Shaping a minibinder against a DUF721 domain-containing protein

How can a binder grip a surface that offers so little charge? This site, on a DUF721 domain-containing protein from a Candidatus Saccharibacteria bacterium, is mostly helical: alanines and a glycine lie among leucines, a tyrosine and a few polar residues. Every structure here is computed, and every outcome is judged from those models rather than measured.

Target: MDGIADILSKKNFDTPPEVRAIKDFVHRQYKHDVQVTLQPRSIVIAAHSAALIGTLRLNAPALQKAAQTEKKLIFRIQ

Starting binder, 83 residues: YKELFERFLKDNSGYNKNANKYQKLFNKLADKGESLLSIVFSVGMKMEEDIEKASGKEKKELKKFREKFFDFFQKEMEKEPSS

Modelled complex:
Amino acid sequence: MDGIADILSKKNFDTPPEVRAIKDFVHRQYKHDVQVTLQPRSIVIAAHSAALIGTLRLNAPALQKAAQTEKKLIFRIQ
Amino acid sequence: YKELFERFLKDNSGYNKNANKYQKLFNKLADKGESLLSIVFSVGMKMEEDIEKASGKEKKELKKFREKFFDFFQKEMEKEPSS
Repeated sequence: MDGIADILSKKNFDTPPEVRAIKDFVHRQYKHDVQVTLQPRSIVIAAHSAALIGTLRLNAPALQKAAQTEKKLIFRIQ
Repeated sequence: YKELFERFLKDNSGYNKNANKYQKLFNKLADKGESLLSIVFSVGMKMEEDIEKASGKEKKELKKFREKFFDFFQKEMEKEPSS
């Protein structure tokens, strides 16, 4: 099944579902991209825009729902 | 939501010359029925646009104003008498 090797060569399969869900949600809702890092007990969300980060912090419950996660969200301004 | 921005200005006694612009945008979006989160994001992005164009003390004043703006709304969204 050569298709498995092709799938594994694609970078999207290296992205945890929670990370992808958060990135997609933010891109669709705000038209902006964020960096998302998955940790054992938390998810770190980082961006250069203080306005975006501040807004996402206010909307944290929606982000947790989108990722289907109970992990703590940590917001960083880079 | 209009009372929130007025309270923000009152609580942060420091008037910024751009405050009228942000208040007008805030009120315009509130009149359109936008959610508080959408309004805060739109006003915040306008502040960031203005900060990028600004220099010197104007830039520093806008950054402080933006910081106070988000701090105020963070407290309001938590909405707790915990004080």

The binder presents helices 3 and 4. Its Phe41 rests against target Tyr30, Ala51, Leu52 and Thr55, while its Glu48 hydrogen-bonds to target Ser49 and the backbone of Ala50 and Ala51. Each variant is made from, and compared with, the best design so far, called the parent.

1. The pair p.Val40Ile/p.Arg66His is expected to strengthen the complex. On helix 3, Val40 only grazes target Thr55 and Leu58, whereas isoleucine, one carbon larger, packs against Leu58. On helix 4, His66 keeps arginine's contact with target Ala50 and adds Ala51. Either change may bury more nonpolar surface, and both are carried forward.

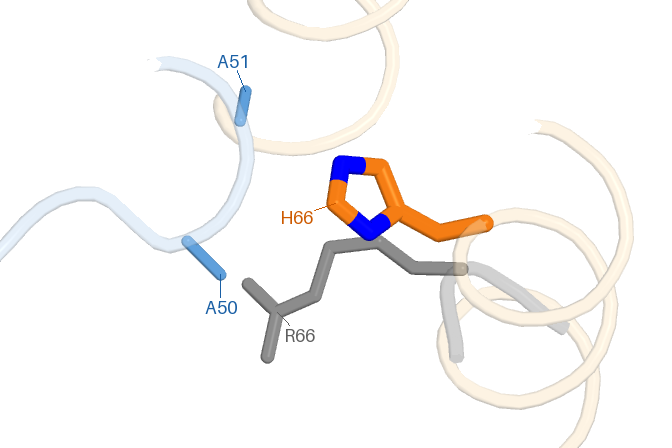
Mutation p.Arg66His beside target Ala50 and Ala51, with the old side chain gray, the new one orange and target residues blue. Throughout, dashed lines are the polar contacts of just the one model drawn; the discussion ignores those that don't recur across predictions.

2. Introducing p.Gly44Pro/p.Gln74Tyr is predicted to lower binding sharply. In the parent, Gly44 lies just within reach of target Ala51 and Gln74 meets target Leu58; the variant cannot be placed reliably. Proline lacks a backbone amide hydrogen and may distort helix 3, though tyrosine's bulk could also interfere. The parent stands.

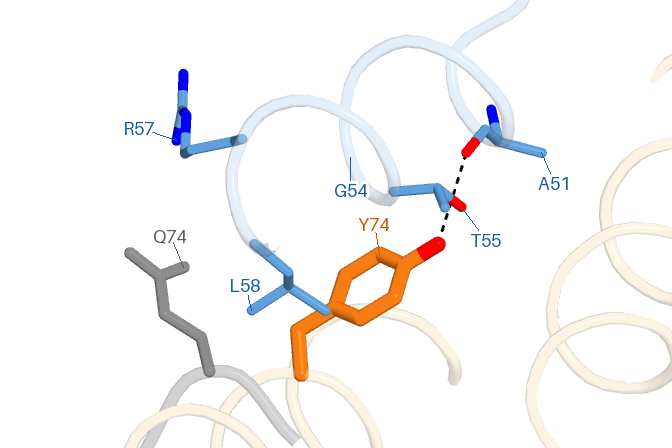
Mutation p.Gln74Tyr near target Gly54, Arg57 and Leu58.

3. Consider p.Phe41Tyr/p.Met45Trp/p.Phe70Leu. Modelled affinity falls far below the parent's, and the set is dropped. All three original side chains touch target Ala51, and no dependable arrangement survives their replacement. An added hydroxyl, a bulky indole and a lost ring could each upset close packing around so small a residue.

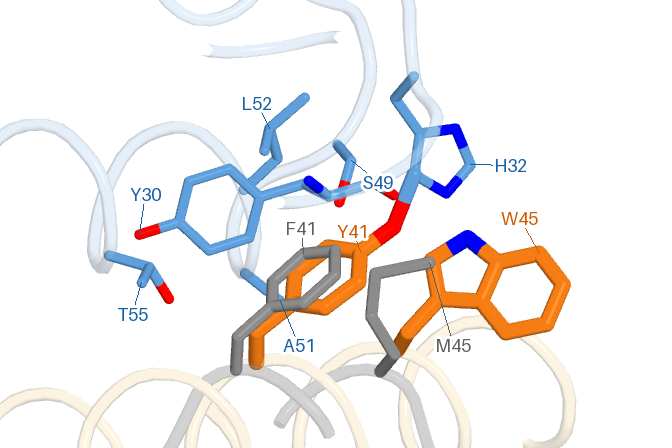
Mutations p.Phe41Tyr/p.Met45Trp with target Tyr30, His32, Ala51 and Leu52.

4. If p.Phe41His/p.Glu48Val/p.Met77Asn is introduced, predicted binding weakens greatly, so the parent stays. The binding geometry becomes uncertain. Valine cannot make Glu48's side-chain hydrogen bonds, while histidine and asparagine bring polarity where Phe41 met target Leu52 and its neighbours and Met77 met target Leu58. Any of these might account for the loss.

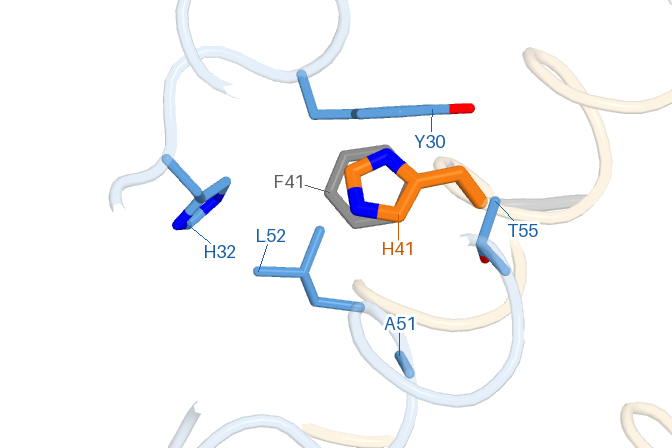
Mutation p.Phe41His, overlaid on the parent's pose, with target Tyr30, His32 and Leu52.

5. The combination p.Phe41Glu/p.His66Met makes the binder bind worse in the model and is discarded. Glu41 still reaches target Tyr30 and Thr55 but gives up His32, Ala51 and Leu52, and Met66 only brushes target Ala50 and Ala51. Binder Met45 and Glu48 gain some packing, apparently too little to compensate. A carboxylate is probably costly to bury where the ring sat.

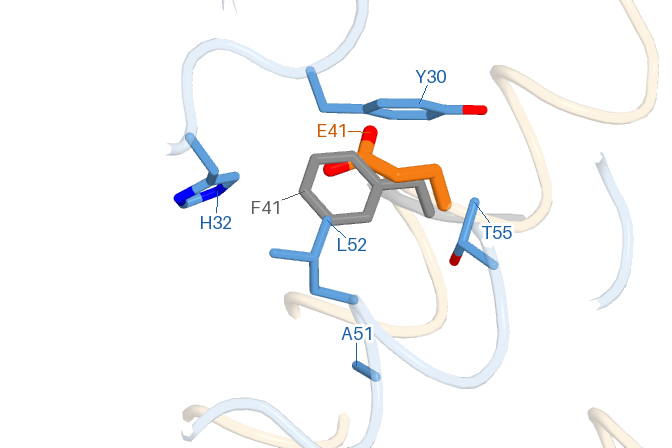
Mutation p.Phe41Glu among target Tyr30, His32, Ala51, Leu52 and Thr55.

6. The pair p.Leu37Met/p.Met45Leu is expected to leave the complex about as stable as before. These helix 3 exchanges preserve hydrophobic character: residue 37 still meets target Leu58 and Asn59, and residue 45 target Ala51. Elsewhere, binder His66 loses target Ala51 and binder Met77 loses target Leu58. The parent is retained.

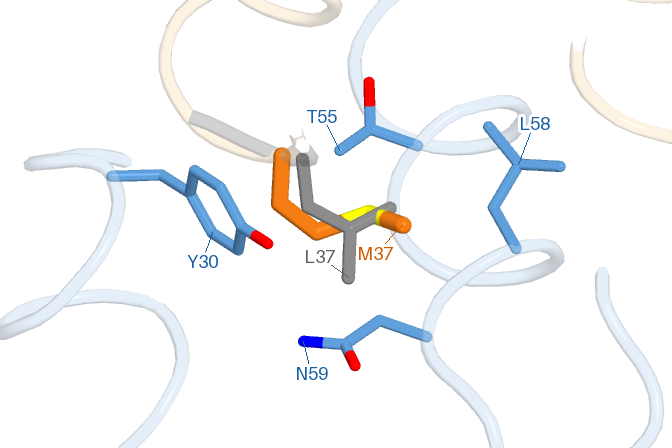
Mutation p.Leu37Met with target Tyr30, Thr55, Leu58 and Asn59.

7. Introducing p.Leu37Met/p.Gly44Ala/p.Glu58Asp is predicted to raise binding, and all three enter the parent. Ala44 settles against target Ala51, which glycine scarcely reached; its methyl group may fill a gap and steady helix 3. Met37 keeps leucine's partners, and binder Asp58 has no lasting target contact. Binder Glu48 gains packing on target Ala51 as His66 loses it, and binder Phe70 reaches target Leu58. The individual contributions remain unresolved.

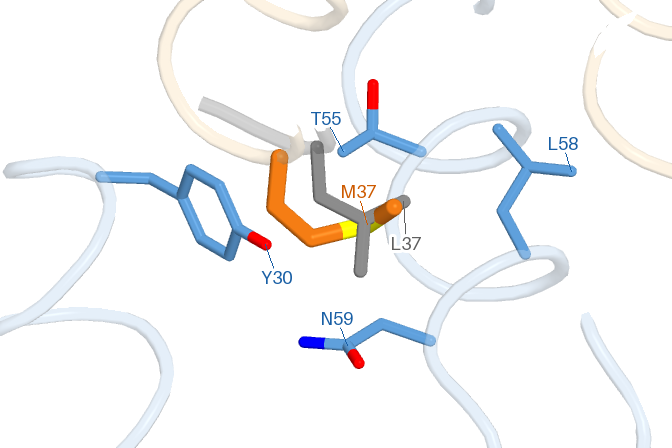
Mutation p.Leu37Met beside target Leu58 and Asn59.

8. Consider p.Asp11Glu/p.Met45Leu. Computed affinity is essentially neither raised nor lowered, and neither mutation is kept. Binder residue 11, on helix 1, stays out of the interface, and leucine covers target Ala51 as methionine did. Either medium-sized hydrophobic side chain seems adequate there.

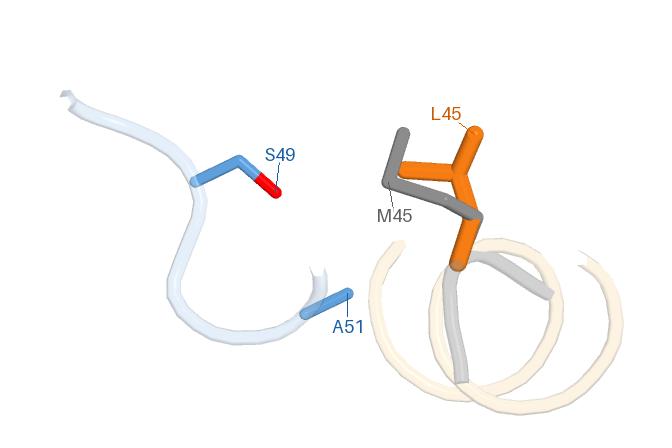
Mutation p.Met45Leu with target Ser49 and Ala51.

9. If p.Ile40Trp/p.Gln74Asp is introduced, binding is expected to weaken severely. Both parent residues lean on target Leu58, and the variant finds no convincing placement. Tryptophan may be too large for isoleucine's space, while aspartate puts a short, charged side chain beside a nonpolar one. Both are set aside.

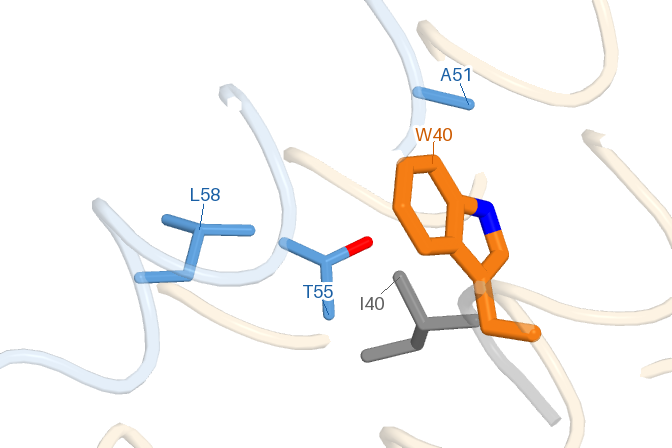
Mutation p.Ile40Trp with target Ala51, Thr55 and Leu58.

10. The pair p.Phe70Gln/p.Phe73Met makes predicted binding far worse, leaving the parent in place. From helix 4, Phe70 spans target Ala51, Gly54, Thr55 and Leu58; glutamine retains only Gly54. Met73 merely skims target Leu58, against which Phe73 packed, and binder His66 loses target Ala50. Broad rings probably cover this stretch of helix better than narrow, flexible chains.

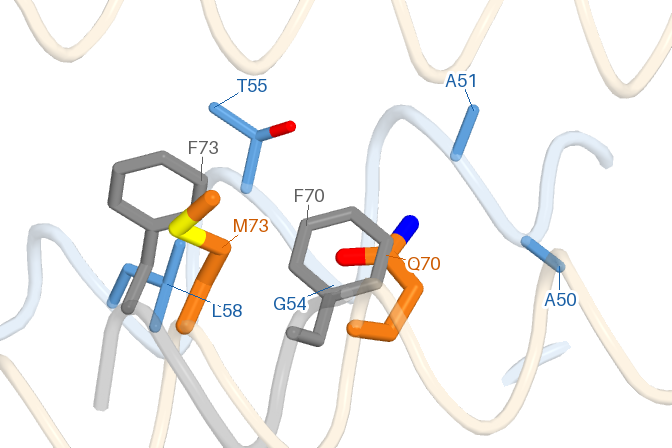
Mutations p.Phe70Gln/p.Phe73Met with target Ala51, Gly54, Thr55 and Leu58.

11. The pair p.Ser38Val/p.Met45Leu is expected to strengthen the complex, and both are adopted. On helix 3, Val38 packs against target Gln29, where serine had no steady partner. Leu45 keeps target Ala51, while binder His66 loses target Ala50. Earlier variants containing Leu45 were neutral, which suggests that valine's added surface matters, although no variant tests it alone.

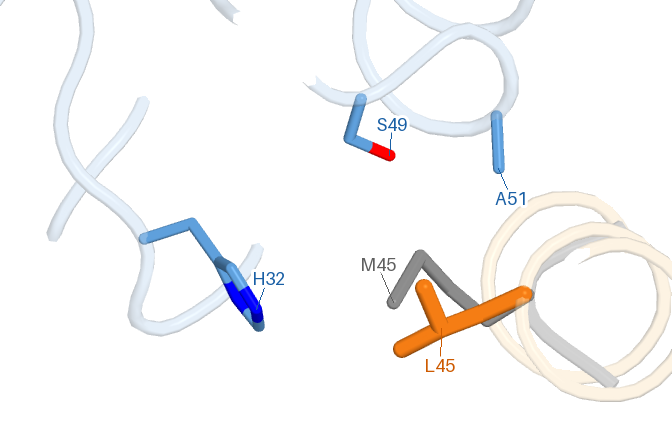
Mutation p.Met45Leu with target His32, Ser49 and Ala51.

12. Introducing p.Ala44Ser/p.Glu48Asp/p.Phe70Arg lowers modelled binding drastically, and the parent stands. All three parent residues contact target Ala51, and the variant yields no trustworthy complex. Serine and arginine bring polarity to nonpolar packing, while aspartate, one methylene shorter than glutamate, may fall short of target Ser49 and the adjoining backbone.

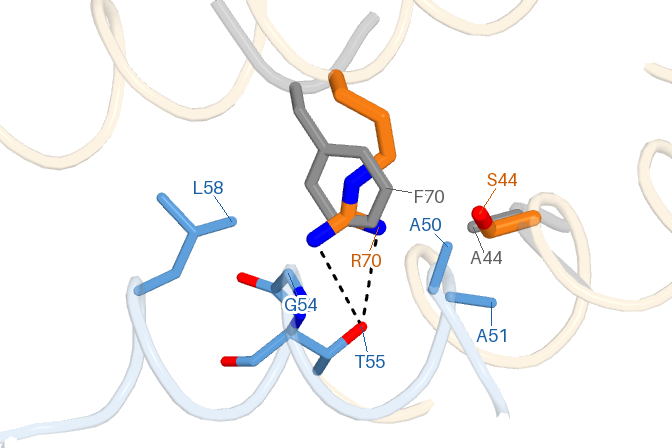
Mutations p.Ala44Ser/p.Phe70Arg with target Ala50, Ala51, Gly54 and Leu58.

13. Consider p.Ala30Val/p.Lys57Arg/p.Ser82Asn. Predicted affinity is raised, and this variant becomes the parent. None of these binder positions, the first on helix 2 and the others on helix 4, holds a target contact before or after. Binder Phe70 regains target Thr55, so a subtle shift in packing is possible, but the cause is unclear.

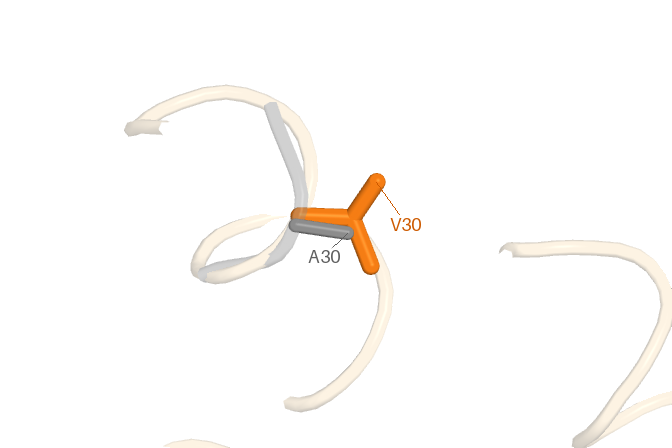
Mutation p.Ala30Val, with no target residue near enough to draw.

14. If p.Tyr1Ser/p.Pro81Asn is introduced, computed binding improves, and both are carried forward. Binder residue 1 lies in the N-terminal loop and residue 81 near the end of helix 4. Neither engages the target in either form, so the contacts do not explain the gain.

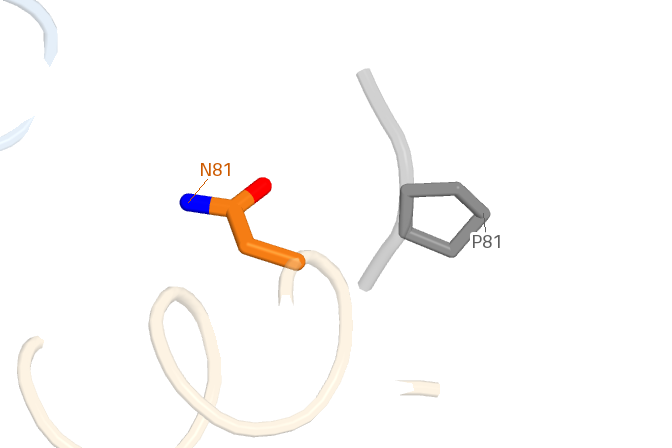
Mutation p.Pro81Asn, with the parent overlaid on the variant's pose and no target residue in range.

15. The set p.Asp11Glu/p.Gln23Arg/p.Lys46Gln makes little difference to predicted binding and is not kept. These positions on binder helices 1, 2 and 3 lack steady target contacts before and after, so rearranging their charges plausibly leaves the interface undisturbed.

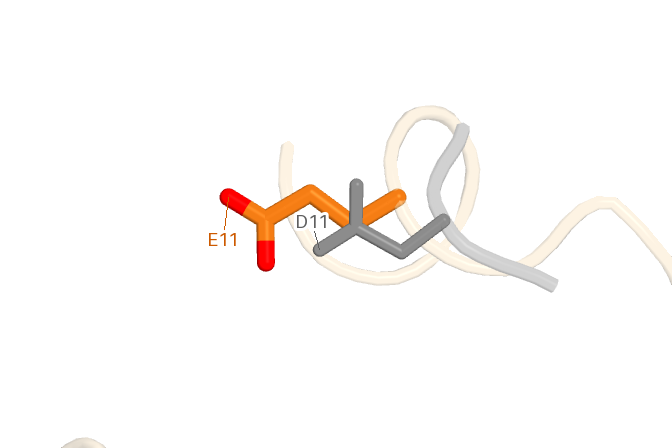
Mutation p.Asp11Glu, with no target residue close enough to show.

16. The set p.Ala44Pro/p.Phe73Leu/p.Gln74Asn is expected to weaken the complex greatly and is rejected. In the parent, Ala44 meets target Ala51, and Phe73 and Gln74 meet target Leu58; the variant's position is uncertain. Proline again threatens helix 3, and the two smaller side chains may leave Leu58 less covered.

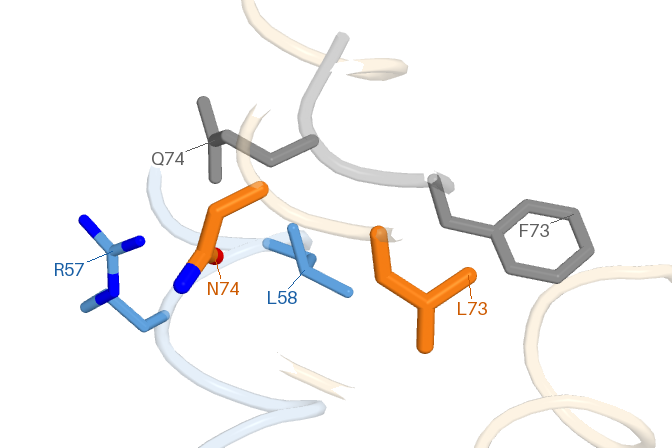
Mutations p.Phe73Leu/p.Gln74Asn with target Arg57 and Leu58.

17. Introducing p.Phe41Arg/p.Phe73Ile is predicted to lower binding steeply, so the parent remains. No reliable binding mode emerges. Arginine puts a charge where Phe41 nestled among target Tyr30, His32, Ala51, Leu52 and Thr55, and isoleucine may not reach target Leu58 as Phe73 did.

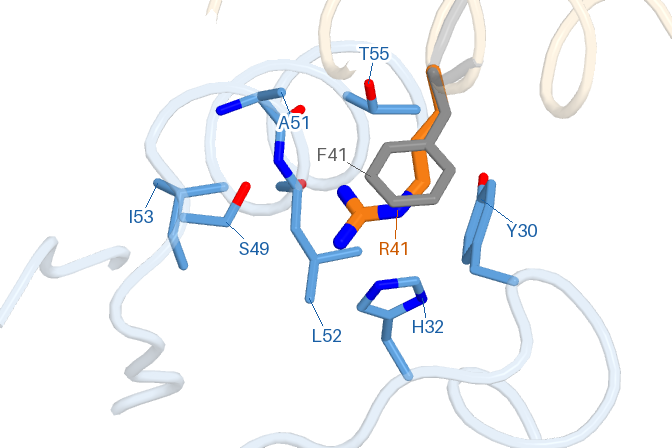
Mutation p.Phe41Arg, overlaid on the parent's pose, with target Tyr30, His32, Leu52 and Thr55.

The best design overall is variant 14, which has a confidently modelled interface and is predicted to bind far better than the starting binder. It accumulates the mutations of variants 1, 7, 11, 13 and 14.

Final binder: SKELFERFLKDNSGYNKNANKYQKLFNKLVDKGESLMVIIFSVALKMEEDIEKASGRDKKELKKFHEKFFDFFQKEMEKENNS

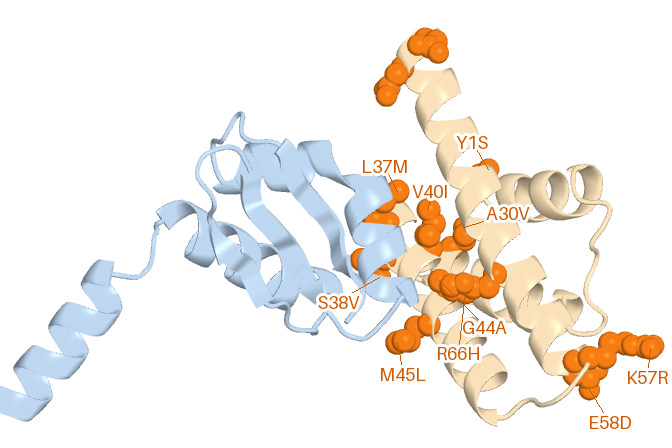
The whole final complex, with the target pale blue, the binder pale orange and side chains that differ from the start as orange spheres.

For this target, the predictions favor a closely fitted nonpolar face with a polar anchor. Phenylalanine is favored at binder position 41, against target Tyr30, His32, Ala51, Leu52 and Thr55, and at 70, across target Ala51, Gly54, Thr55 and Leu58. Glutamate at 48 supplies the anchor to target Ser49 and the backbone of Ala50 and Ala51. Target Ala51 also suits a small alanine at binder position 44 and leucine or methionine at 45. Binder Met37, Ile40, Phe73 and Gln74 surround target Leu58, while target Gln29 receives packing from binder Val38 and a hydrogen bond from binder Ser35.

The predictions disfavor proline at binder position 44, polar or charged replacements at 41 and 70, loss of the ring at 70 or 73, shorter side chains at 48 or 74, and tryptophan at 40 or 45. Because these mutations always came in combination, each preference is an inference from the pattern across variants.